Nanobody variants against a Caenorhabditis nigoni BTB domain-containing protein

The target was a BTB domain-containing protein from Caenorhabditis nigoni.

Target sequence: MLYGESAIDDSTVEGILHIGDMYATPMVVRKCEEFLLEKSKKSAKKLLEMVARYNLENLKQKCMSEIKTVADIQAVLPSNVEDLDHQILAELFKKSISLH

Starting nanobody, numbered sequentially along the chain: QVQLVESGGGLVQAGGSLRLSCAASGLTEDFNLMGWFRQAPGKEREFVAAIAYDGDANYADSVKGRFTISRDNSKNTQYLQMNSLKPEDTAVYYCAATRSIFGLTVESYDYWGQGTQVTVSS

Here is the predicted structure of the unmutated complex.
């Protein structure tokens, strides 16, 4: 068994986050989000998926703040844009207009 | 000091293949994105491909289906397999890396290699 918070890494964070969300344990969800914000190496697509699934507001703000160009937005769009979470799609759309 | 070193460039006939490598050293923390840009004479440096730590890859439209980017995180090394090469692929290819989660433009990348020449003859 690893030390407590040292057990959160890119291979474990999704499982821990799911359990924390399922049992409504805000401390666990917050610790997972802190890891995702500070240490995770997950792709932008995966981070935005987790934002949508677990309503991770701070992570959402970080992702949007790092978008610099329309090309950055294009990189996270799926082949079928209708597969993207509506809330995330709306945020990306608004960002694309402001980048113009 | 972070250092990116490219290898694998050279001269190749149209329709041929090359594999570029880029090794990163001097890291205290791994990069979120590694990628390749290229610059032909008289043109601006353009995006070719990028790959996230988790393996998610993005490609410029001009190379989709012909190029494949991969990375070996244990070696801090990325690779670009270039198949079905065309004369218009002739350029200096630059390895790049960033700790940002977005990066399809030159401005997004913090670390750069010195470049390797790829020449595709007809």
């Amino acid at each position: 068994m690893l030390y407590g918070e040292s057990a959160i890494d890119d291979s474990t964070v999704e499982g821990i986050l799911h359990i924390g969300d399922m049992y409504a344990t805000p401390m666990v969800v917050r610790k997972c989000e802190e890891f995702l914000l500070e240490k995770s190496k997950k792709s932008a697509k995966k981070l935005l998926e987790m934002v949508a699934r677990y309503n991770l507001e701070n992570l959402k703000q970080k992702c949007m703040s790092e978008i610099k160009t329309v090309a950055d937005i294009q990189a996270v769009l799926p082949s079928n844009v209708e597969d993207l979470d509506h809330q995330i799609l709306a945020e990306l759309f608004k960002k694309s207009i402001s980048l113009h | 000091q972070v250092q990116l070193v490219e290898s694998g460039g050279g001269l190749v006939q149209a329709g041929g293949s090359l594999r570029l490598s880029c090794a990163a050293s001097g890291l205290t923390e791994d990069f979120n994105l590694m990628g390749w840009f290229r610059q032909a004479p008289g043109k601006e440096r353009e995006f070719v491909a990028a790959i996230a730590y988790d393996g998610d890859a993005n490609y410029a439209d001009s190379v989709k289906g012909r190029f494949t980017i991969s990375r070996d995180n244990s070696k801090n090394t990325q690779y670009l397999q270039m198949n079905s090469l065309k004369p218009e692929d002739t350029a200096v290819y630059y390895c790049a890396a960033t700790r940002s989660i977005f990066g399809l433009t030159v401005e997004s990348y913090d670390y750069w290699g010195q470049g390797t020449q790829v020449t595709v003859s007809s």

All structures and outcomes here were predicted by computer, and none was measured.

The first variant, E29R+L104I, scored far below the starting design. Binder Glu29 in CDR1 had formed a salt bridge with target Lys41, while Leu104 in CDR3 had rested on target Ala71 and Ala75. The variant could not be placed reliably on the target. Turning an attraction to Lys41 into a repulsion was a plausible cause, though the two mutations were not tested apart.

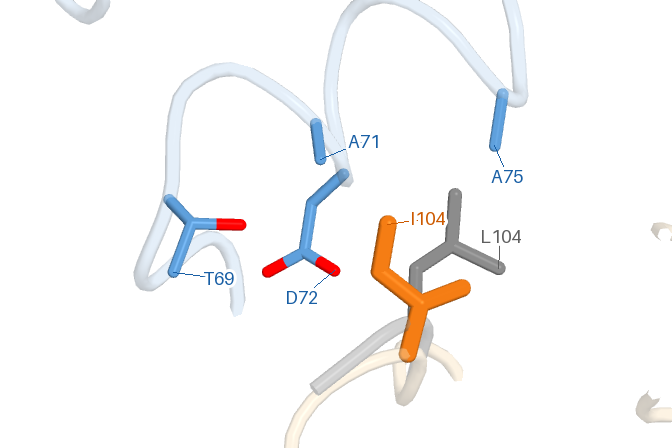
L104I beside target Thr69, Ala71, Asp72 and Ala75, with the old side chain gray, the new one orange and target residues blue. In every panel, a dashed line is a polar contact in that particular model; the text counts only contacts that most of the models share.

With I101N+T105V, predicted binding was weaker than at the start. In CDR3, Ile101 had packed against target Leu47, Cys63 and Glu66, with a backbone hydrogen bond to Glu66. Asparagine kept Leu47 and bonded to the backbone of target Lys42 but gave up the rest, which may have cost more than the new bond repaid. Binder Val105 met target Thr69 as threonine had, while binder Phe102 lost contact with target Asp72.

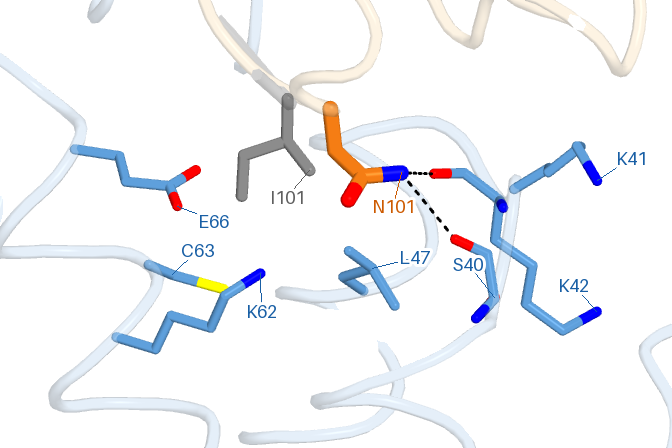
I101N among target Lys42, Leu47, Cys63 and Glu66.

S100L+I101N+T105V scored above the starting design and became the baseline. Binder Ser100 had only grazed target Glu66, whereas leucine packed against it. Binder Asn101 now hydrogen-bonded to the target's Ser40 and Lys42 backbones and to Lys62, and the backbones of binder residues 101 and 102 both bonded to Glu66. Binder Asn58, Leu104 and Val105 loosened their contacts. Only S100L separated this variant from the previous one, so it earned the credit in this setting, perhaps by seating the loop where asparagine could use its amide fully.

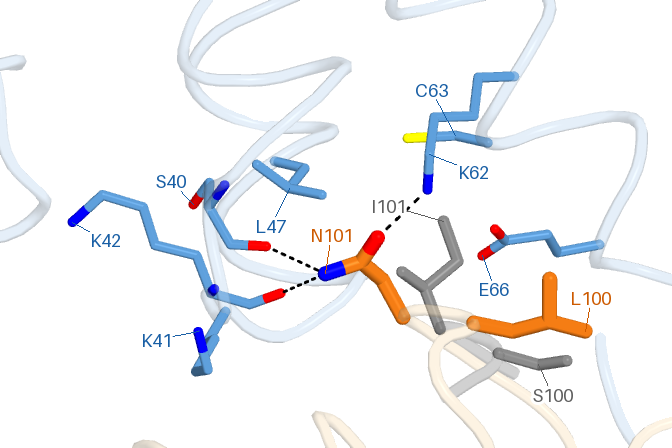
I101N and S100L with target Ser40, Lys42, Leu47, Lys62 and Glu66.

Y53F+L100F was a far poorer predicted binder than the new baseline. Tyr53 in CDR2 had lain against target Lys41, and binder Leu100 against target Glu66. One mutation removed a hydroxyl and the other introduced a bulky ring, but no dependable complex emerged to show which mattered.

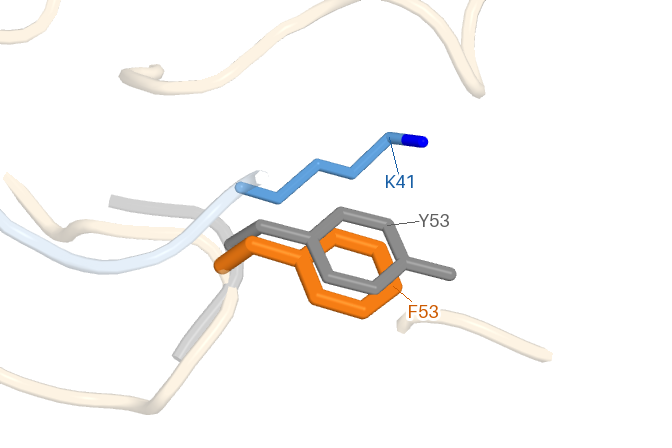
Y53F next to target Lys41.

N58Y+L104A left predicted binding about unchanged and was not kept. Both original binder residues had been at the fringe of contact. Tyrosine reached target Ala75, and alanine settled on target Ala71 with a backbone hydrogen bond to target Asp72. These added contacts brought no evident benefit.

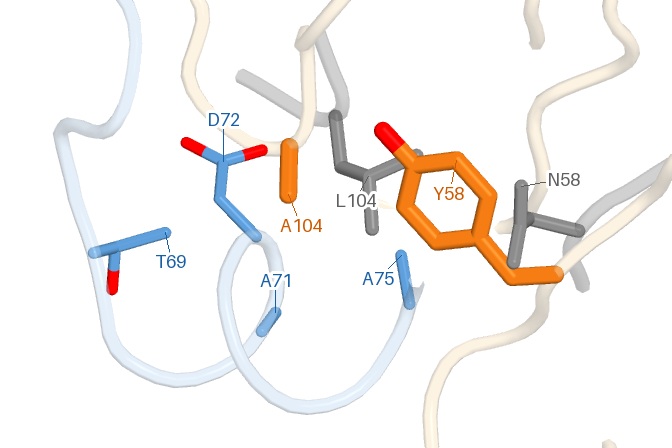
L104A and N58Y near target Thr69, Ala71, Asp72 and Ala75.

The modelled interaction became much weaker with L100I+L104N+V105D, and the binding position was uncertain. Binder Leu100 had packed against target Glu66, while binder Leu104 and Val105 had skimmed the target between Lys68 and Ala75. Branching nearer the backbone at position 100 could have disturbed the loop, as could exchanging two nonpolar side chains for polar ones.

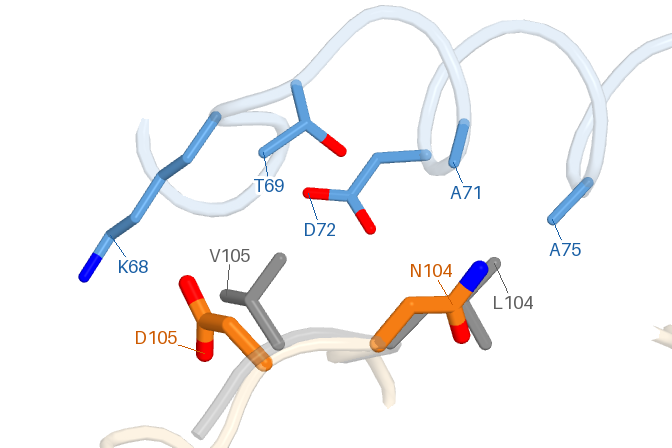
L104N and V105D alongside target Lys68, Thr69, Ala71, Asp72 and Ala75.

Y53M+D56F+F102L greatly reduced predicted binding and gave no trustworthy structure. Binder Tyr53 had contacted target Lys41, binder Asp56 had paired with target Lys45, and binder Phe102 had sat among target Ala44, Ile67, Val76 and their neighbours. Phenylalanine at 56 could not preserve the salt bridge, one possible cost among three simultaneous changes.

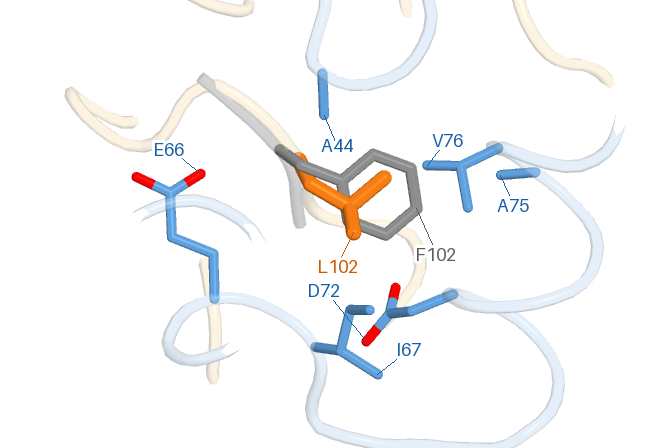
F102L amid target Ala44, Glu66, Ile67, Asp72, Ala75 and Val76.

D30R+F102W scored far below the baseline. Binder Asp30 had touched target Lys41, so arginine risked repulsion there. Tryptophan may also have been too large for the mostly nonpolar pocket occupied by binder Phe102. Without a reliable placement, both explanations remained inferences.

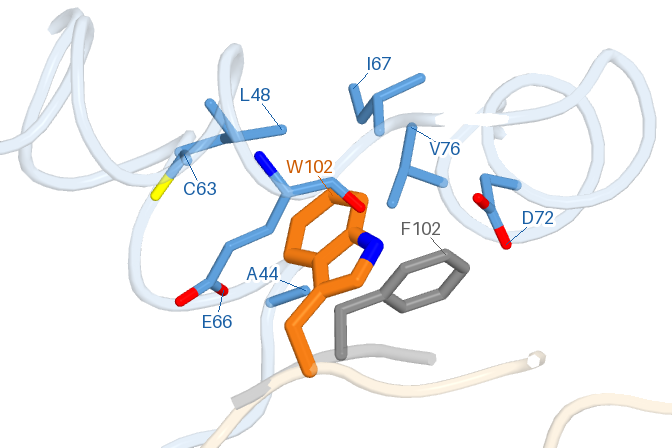
F102W with target Ala44, Leu48, Cys63, Ile67 and Val76.

For N58R+N101M, predicted binding was far weaker, with no settled arrangement of the complex. Binder Asn58 had hardly reached target Ala75, but binder Asn101 had linked target Ser40, Lys42 and Lys62 through hydrogen bonds. Methionine lacks the amide for that network, which probably contributed, although the arginine could also have hurt.

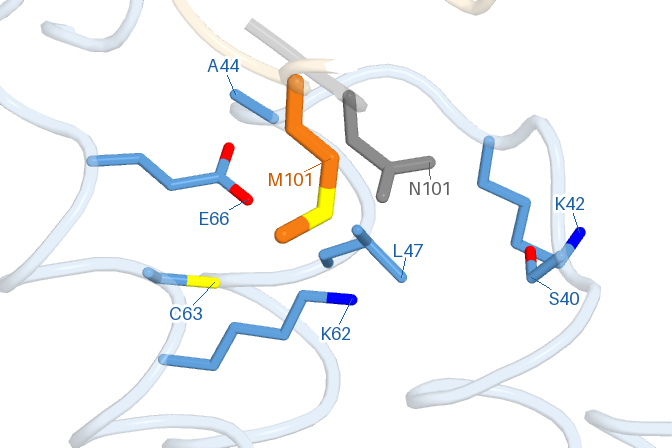
N101M surrounded by target Ser40, Lys42, Leu47, Lys62 and Glu66.

N32K+F102L improved predicted binding, and both mutations were carried forward. Binder Leu102 retained the ring's contacts with target Ala44, Glu66, Ile67, Asp72 and Val76, dropping only Ala75. Lys32 in CDR1 stayed against target Lys41, but lost asparagine's bond to the target Ser40 backbone and came near the like-charged target Lys62. Those local changes did not explain the gain. Elsewhere, binder Glu29 gained a backbone hydrogen bond to Lys41, and binder Asn58 and Leu104 regained target Ala75 and Ala71, respectively, suggesting a closer overall fit.

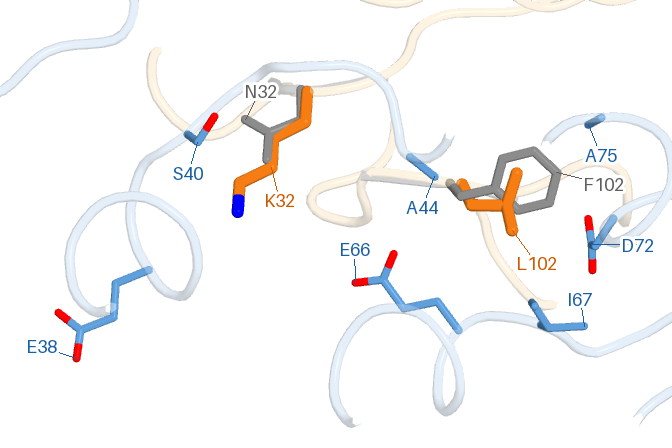
F102L and N32K with target Glu38, Ser40, Ala44, Glu66, Ile67 and Asp72.

N58S+L102W+E107T made a much poorer predicted binder that could not be positioned with confidence. Binder Asn58 had touched target Ala75, and binder Glu107 had no consistent partner. Crowding of the pocket by target Ala44 and Ile67 was again a reasonable suspicion, since tryptophan is much larger than the leucine it replaced.

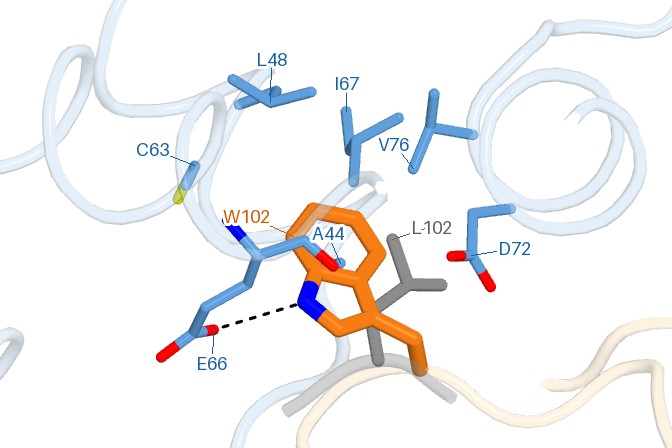
L102W near target Ala44, Leu48, Cys63, Ile67 and Val76.

After L102S+S108A, the modelled interaction was far weaker and its geometry unresolved. Serine at binder position 102 was probably too small and polar to replace leucine against target Ile67 and Val76. The other mutation removed the hydroxyl of binder Ser108, which had hydrogen-bonded to target Lys68.

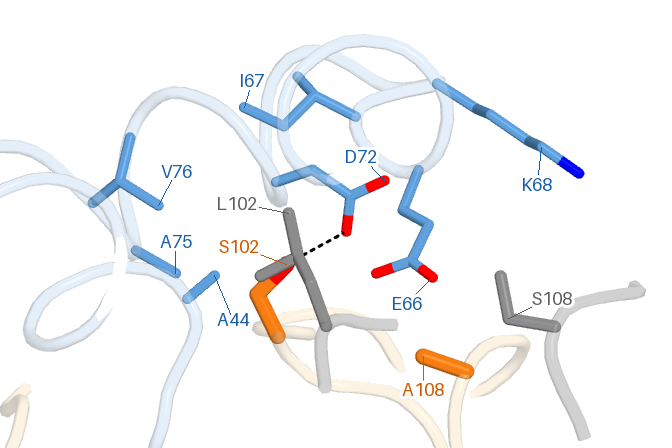
L102S and S108A beside target Ala44, Ile67, Lys68 and Val76.

F31I+S108A gave stronger predicted binding and became the baseline. Binder residue 31 only brushed target Lys41 before and after, Ala108 lost the bond to target Lys68, and binder Val105 stopped packing against target Thr69. The contacts offered no explanation for the improvement. The bond to Lys68 was evidently dispensable here, which pointed to L102S as the likelier problem in the preceding variant.

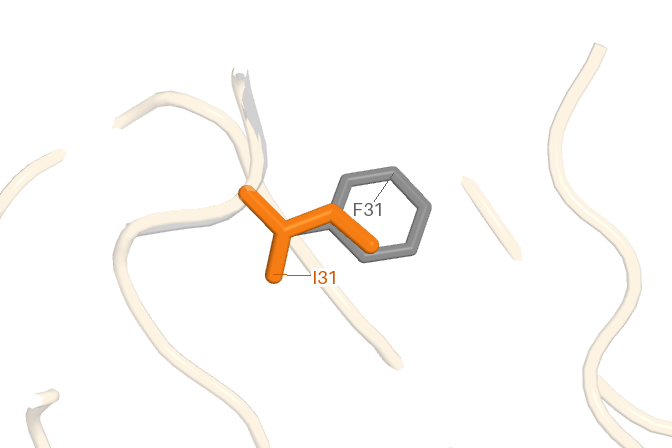
F31I, with no target residue near enough to be drawn.

K32N+Y53R scored far below this baseline and yielded no credible binding position. Binder Lys32 and Tyr53 had both leaned on target Lys41. Asparagine at 32 had been compatible with earlier complexes, so suspicion fell more on the arginine, which would bring a positive charge beside that target lysine.

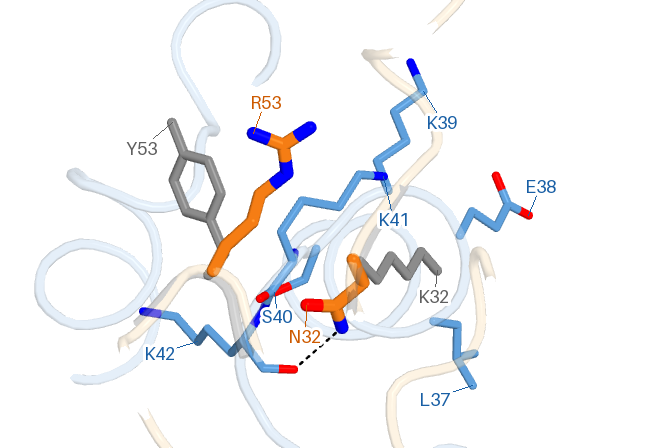
K32N and Y53R along the target stretch from Leu37 to Lys42.

Predicted binding was sharply reduced by N58D+L102I. Binder Asp58 still touched target Ala75. Binder Ile102 kept target Ala44, Glu66 and Asp72 but lost Ile67, Val76 and the backbone hydrogen bond to Glu66. Since leucine and isoleucine differ only in branching, the pocket appeared sensitive to shape, though the new charge at 58 could have shared the blame.

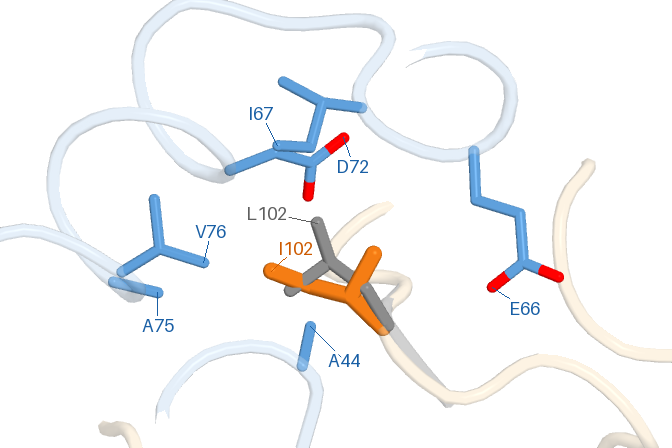
L102I among target Ala44, Glu66, Ile67, Asp72 and Val76.

D56E+N58Q was a poorer predicted binder than the baseline. The longer binder Glu56 preserved the salt bridge to target Lys45 and the contact with target Ser43, but no longer packed against the lysine. Binder Gln58 stayed on target Ala75 and added a hydrogen bond to its backbone. These modest changes did not clearly account for the decline.

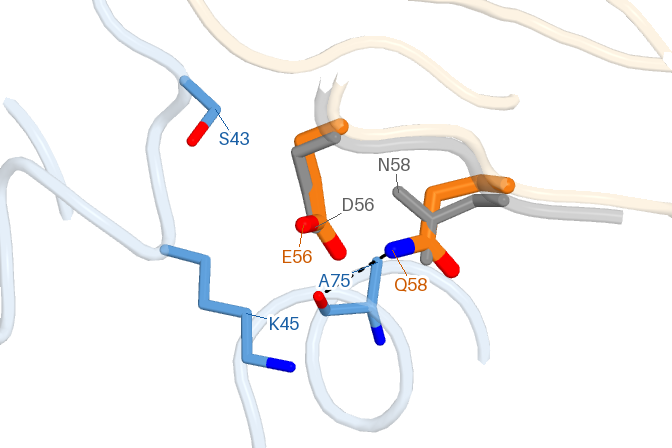
D56E and N58Q with target Ser43, Lys45 and Ala75.

K32N+D56S+N101I weakened the modelled interaction greatly, leaving no reliable complex. It altered the binder's Lys32 contact with target Lys41, removed the charge that paired with target Lys45, and took away the amide at the centre of the binder's Asn101 network. The starting design had accommodated both Asn32 and Ile101, so the lost salt bridge, or a dependence on Asn101 acquired since, may have been responsible.

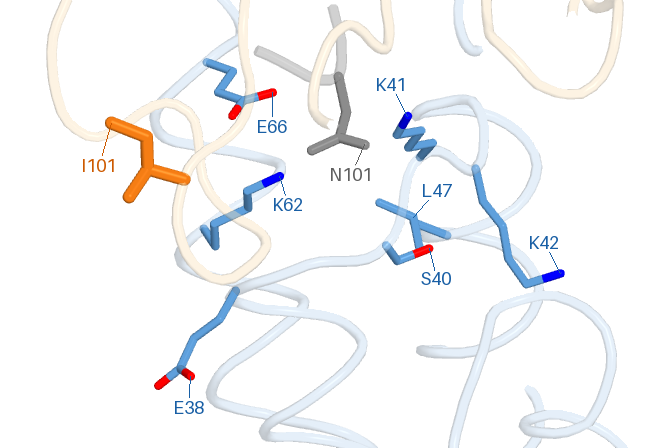
N101I, overlaid on the earlier design's pose, with target Ser40, Lys42, Leu47, Lys62 and Glu66.

Y53N+D56E scored about level with the baseline, which stayed in place. Binder Asn53 met target Lys41 as tyrosine had, and binder Glu56 again held the salt bridge to target Lys45. New hydrogen bonds joined the binder's Ile31 backbone to Lys41 and binder Lys32 to the target Glu38 backbone, possibly offsetting small losses. In this combination, position 53 did not need an aromatic ring.

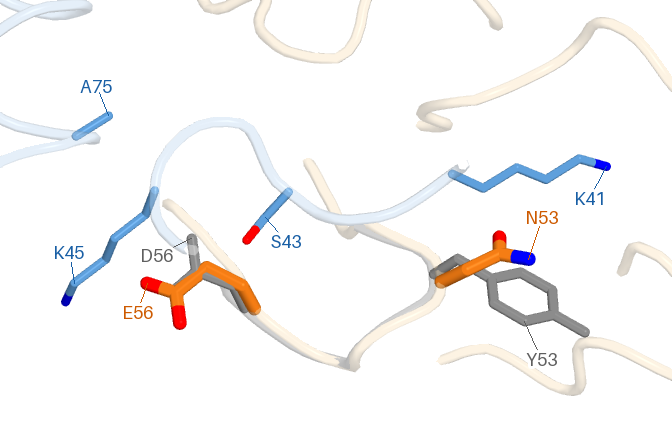
D56E and Y53N near target Lys41, Ser43 and Lys45.

With D56S+L102W, predicted binding was much weaker, and no convincing placement was found. The variant gave up the binder's charge pairing with target Lys45 and put tryptophan where leucine had fitted against target Ile67 and Val76. Each mutation had appeared in earlier large declines, but neither was tested alone.

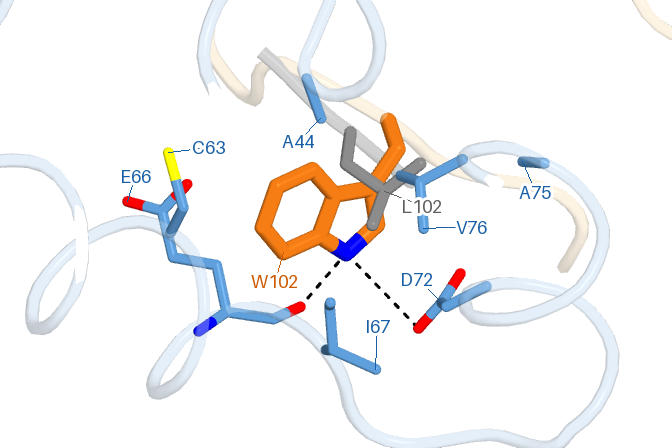
L102W beside target Ala44, Cys63, Glu66, Ile67 and Val76.

The best design overall carried F31I+N32K+S100L+I101N+F102L+T105V+S108A. It scored far above the start, and its interface was modelled with confidence.

Final sequence: QVQLVESGGGLVQAGGSLRLSCAASGLTEDIKLMGWFRQAPGKEREFVAAIAYDGDANYADSVKGRFTISRDNSKNTQYLQMNSLKPEDTAVYYCAATRLNLGLVVEAYDYWGQGTQVTVSS

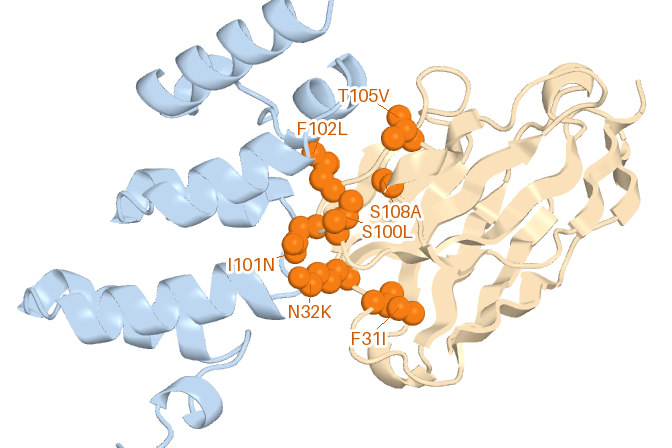
The whole final complex, with the target pale blue, the binder pale orange and side chains that differ from the start shown as orange spheres.

The predictions favored an interface carried by binder positions 100 to 102: leucine at 100 against target Glu66, asparagine at 101 hydrogen-bonding to the target's Ser40 and Lys42 backbones and to Lys62, and leucine at 102 among target Ala44, Ile67 and Val76. The asparagine appeared in improved designs only alongside Leu100. Phenylalanine was workable at 102, but every variant with tryptophan, isoleucine or serine there scored far lower, always in company with other mutations.

Around that core, the favored designs kept binder Asp54 hydrogen-bonded to target Ser43, though it was never varied, and an acidic residue at binder position 56 facing target Lys45. Binder positions 53, 58, 104 and 108 accepted some substitutions. The predictions argued against removing the acid at 56 and against arginine at binder positions 29, 30 or 53 near target Lys41. That caution did not extend to all positive charge, since the best design placed its own Lys32 against the same target residue.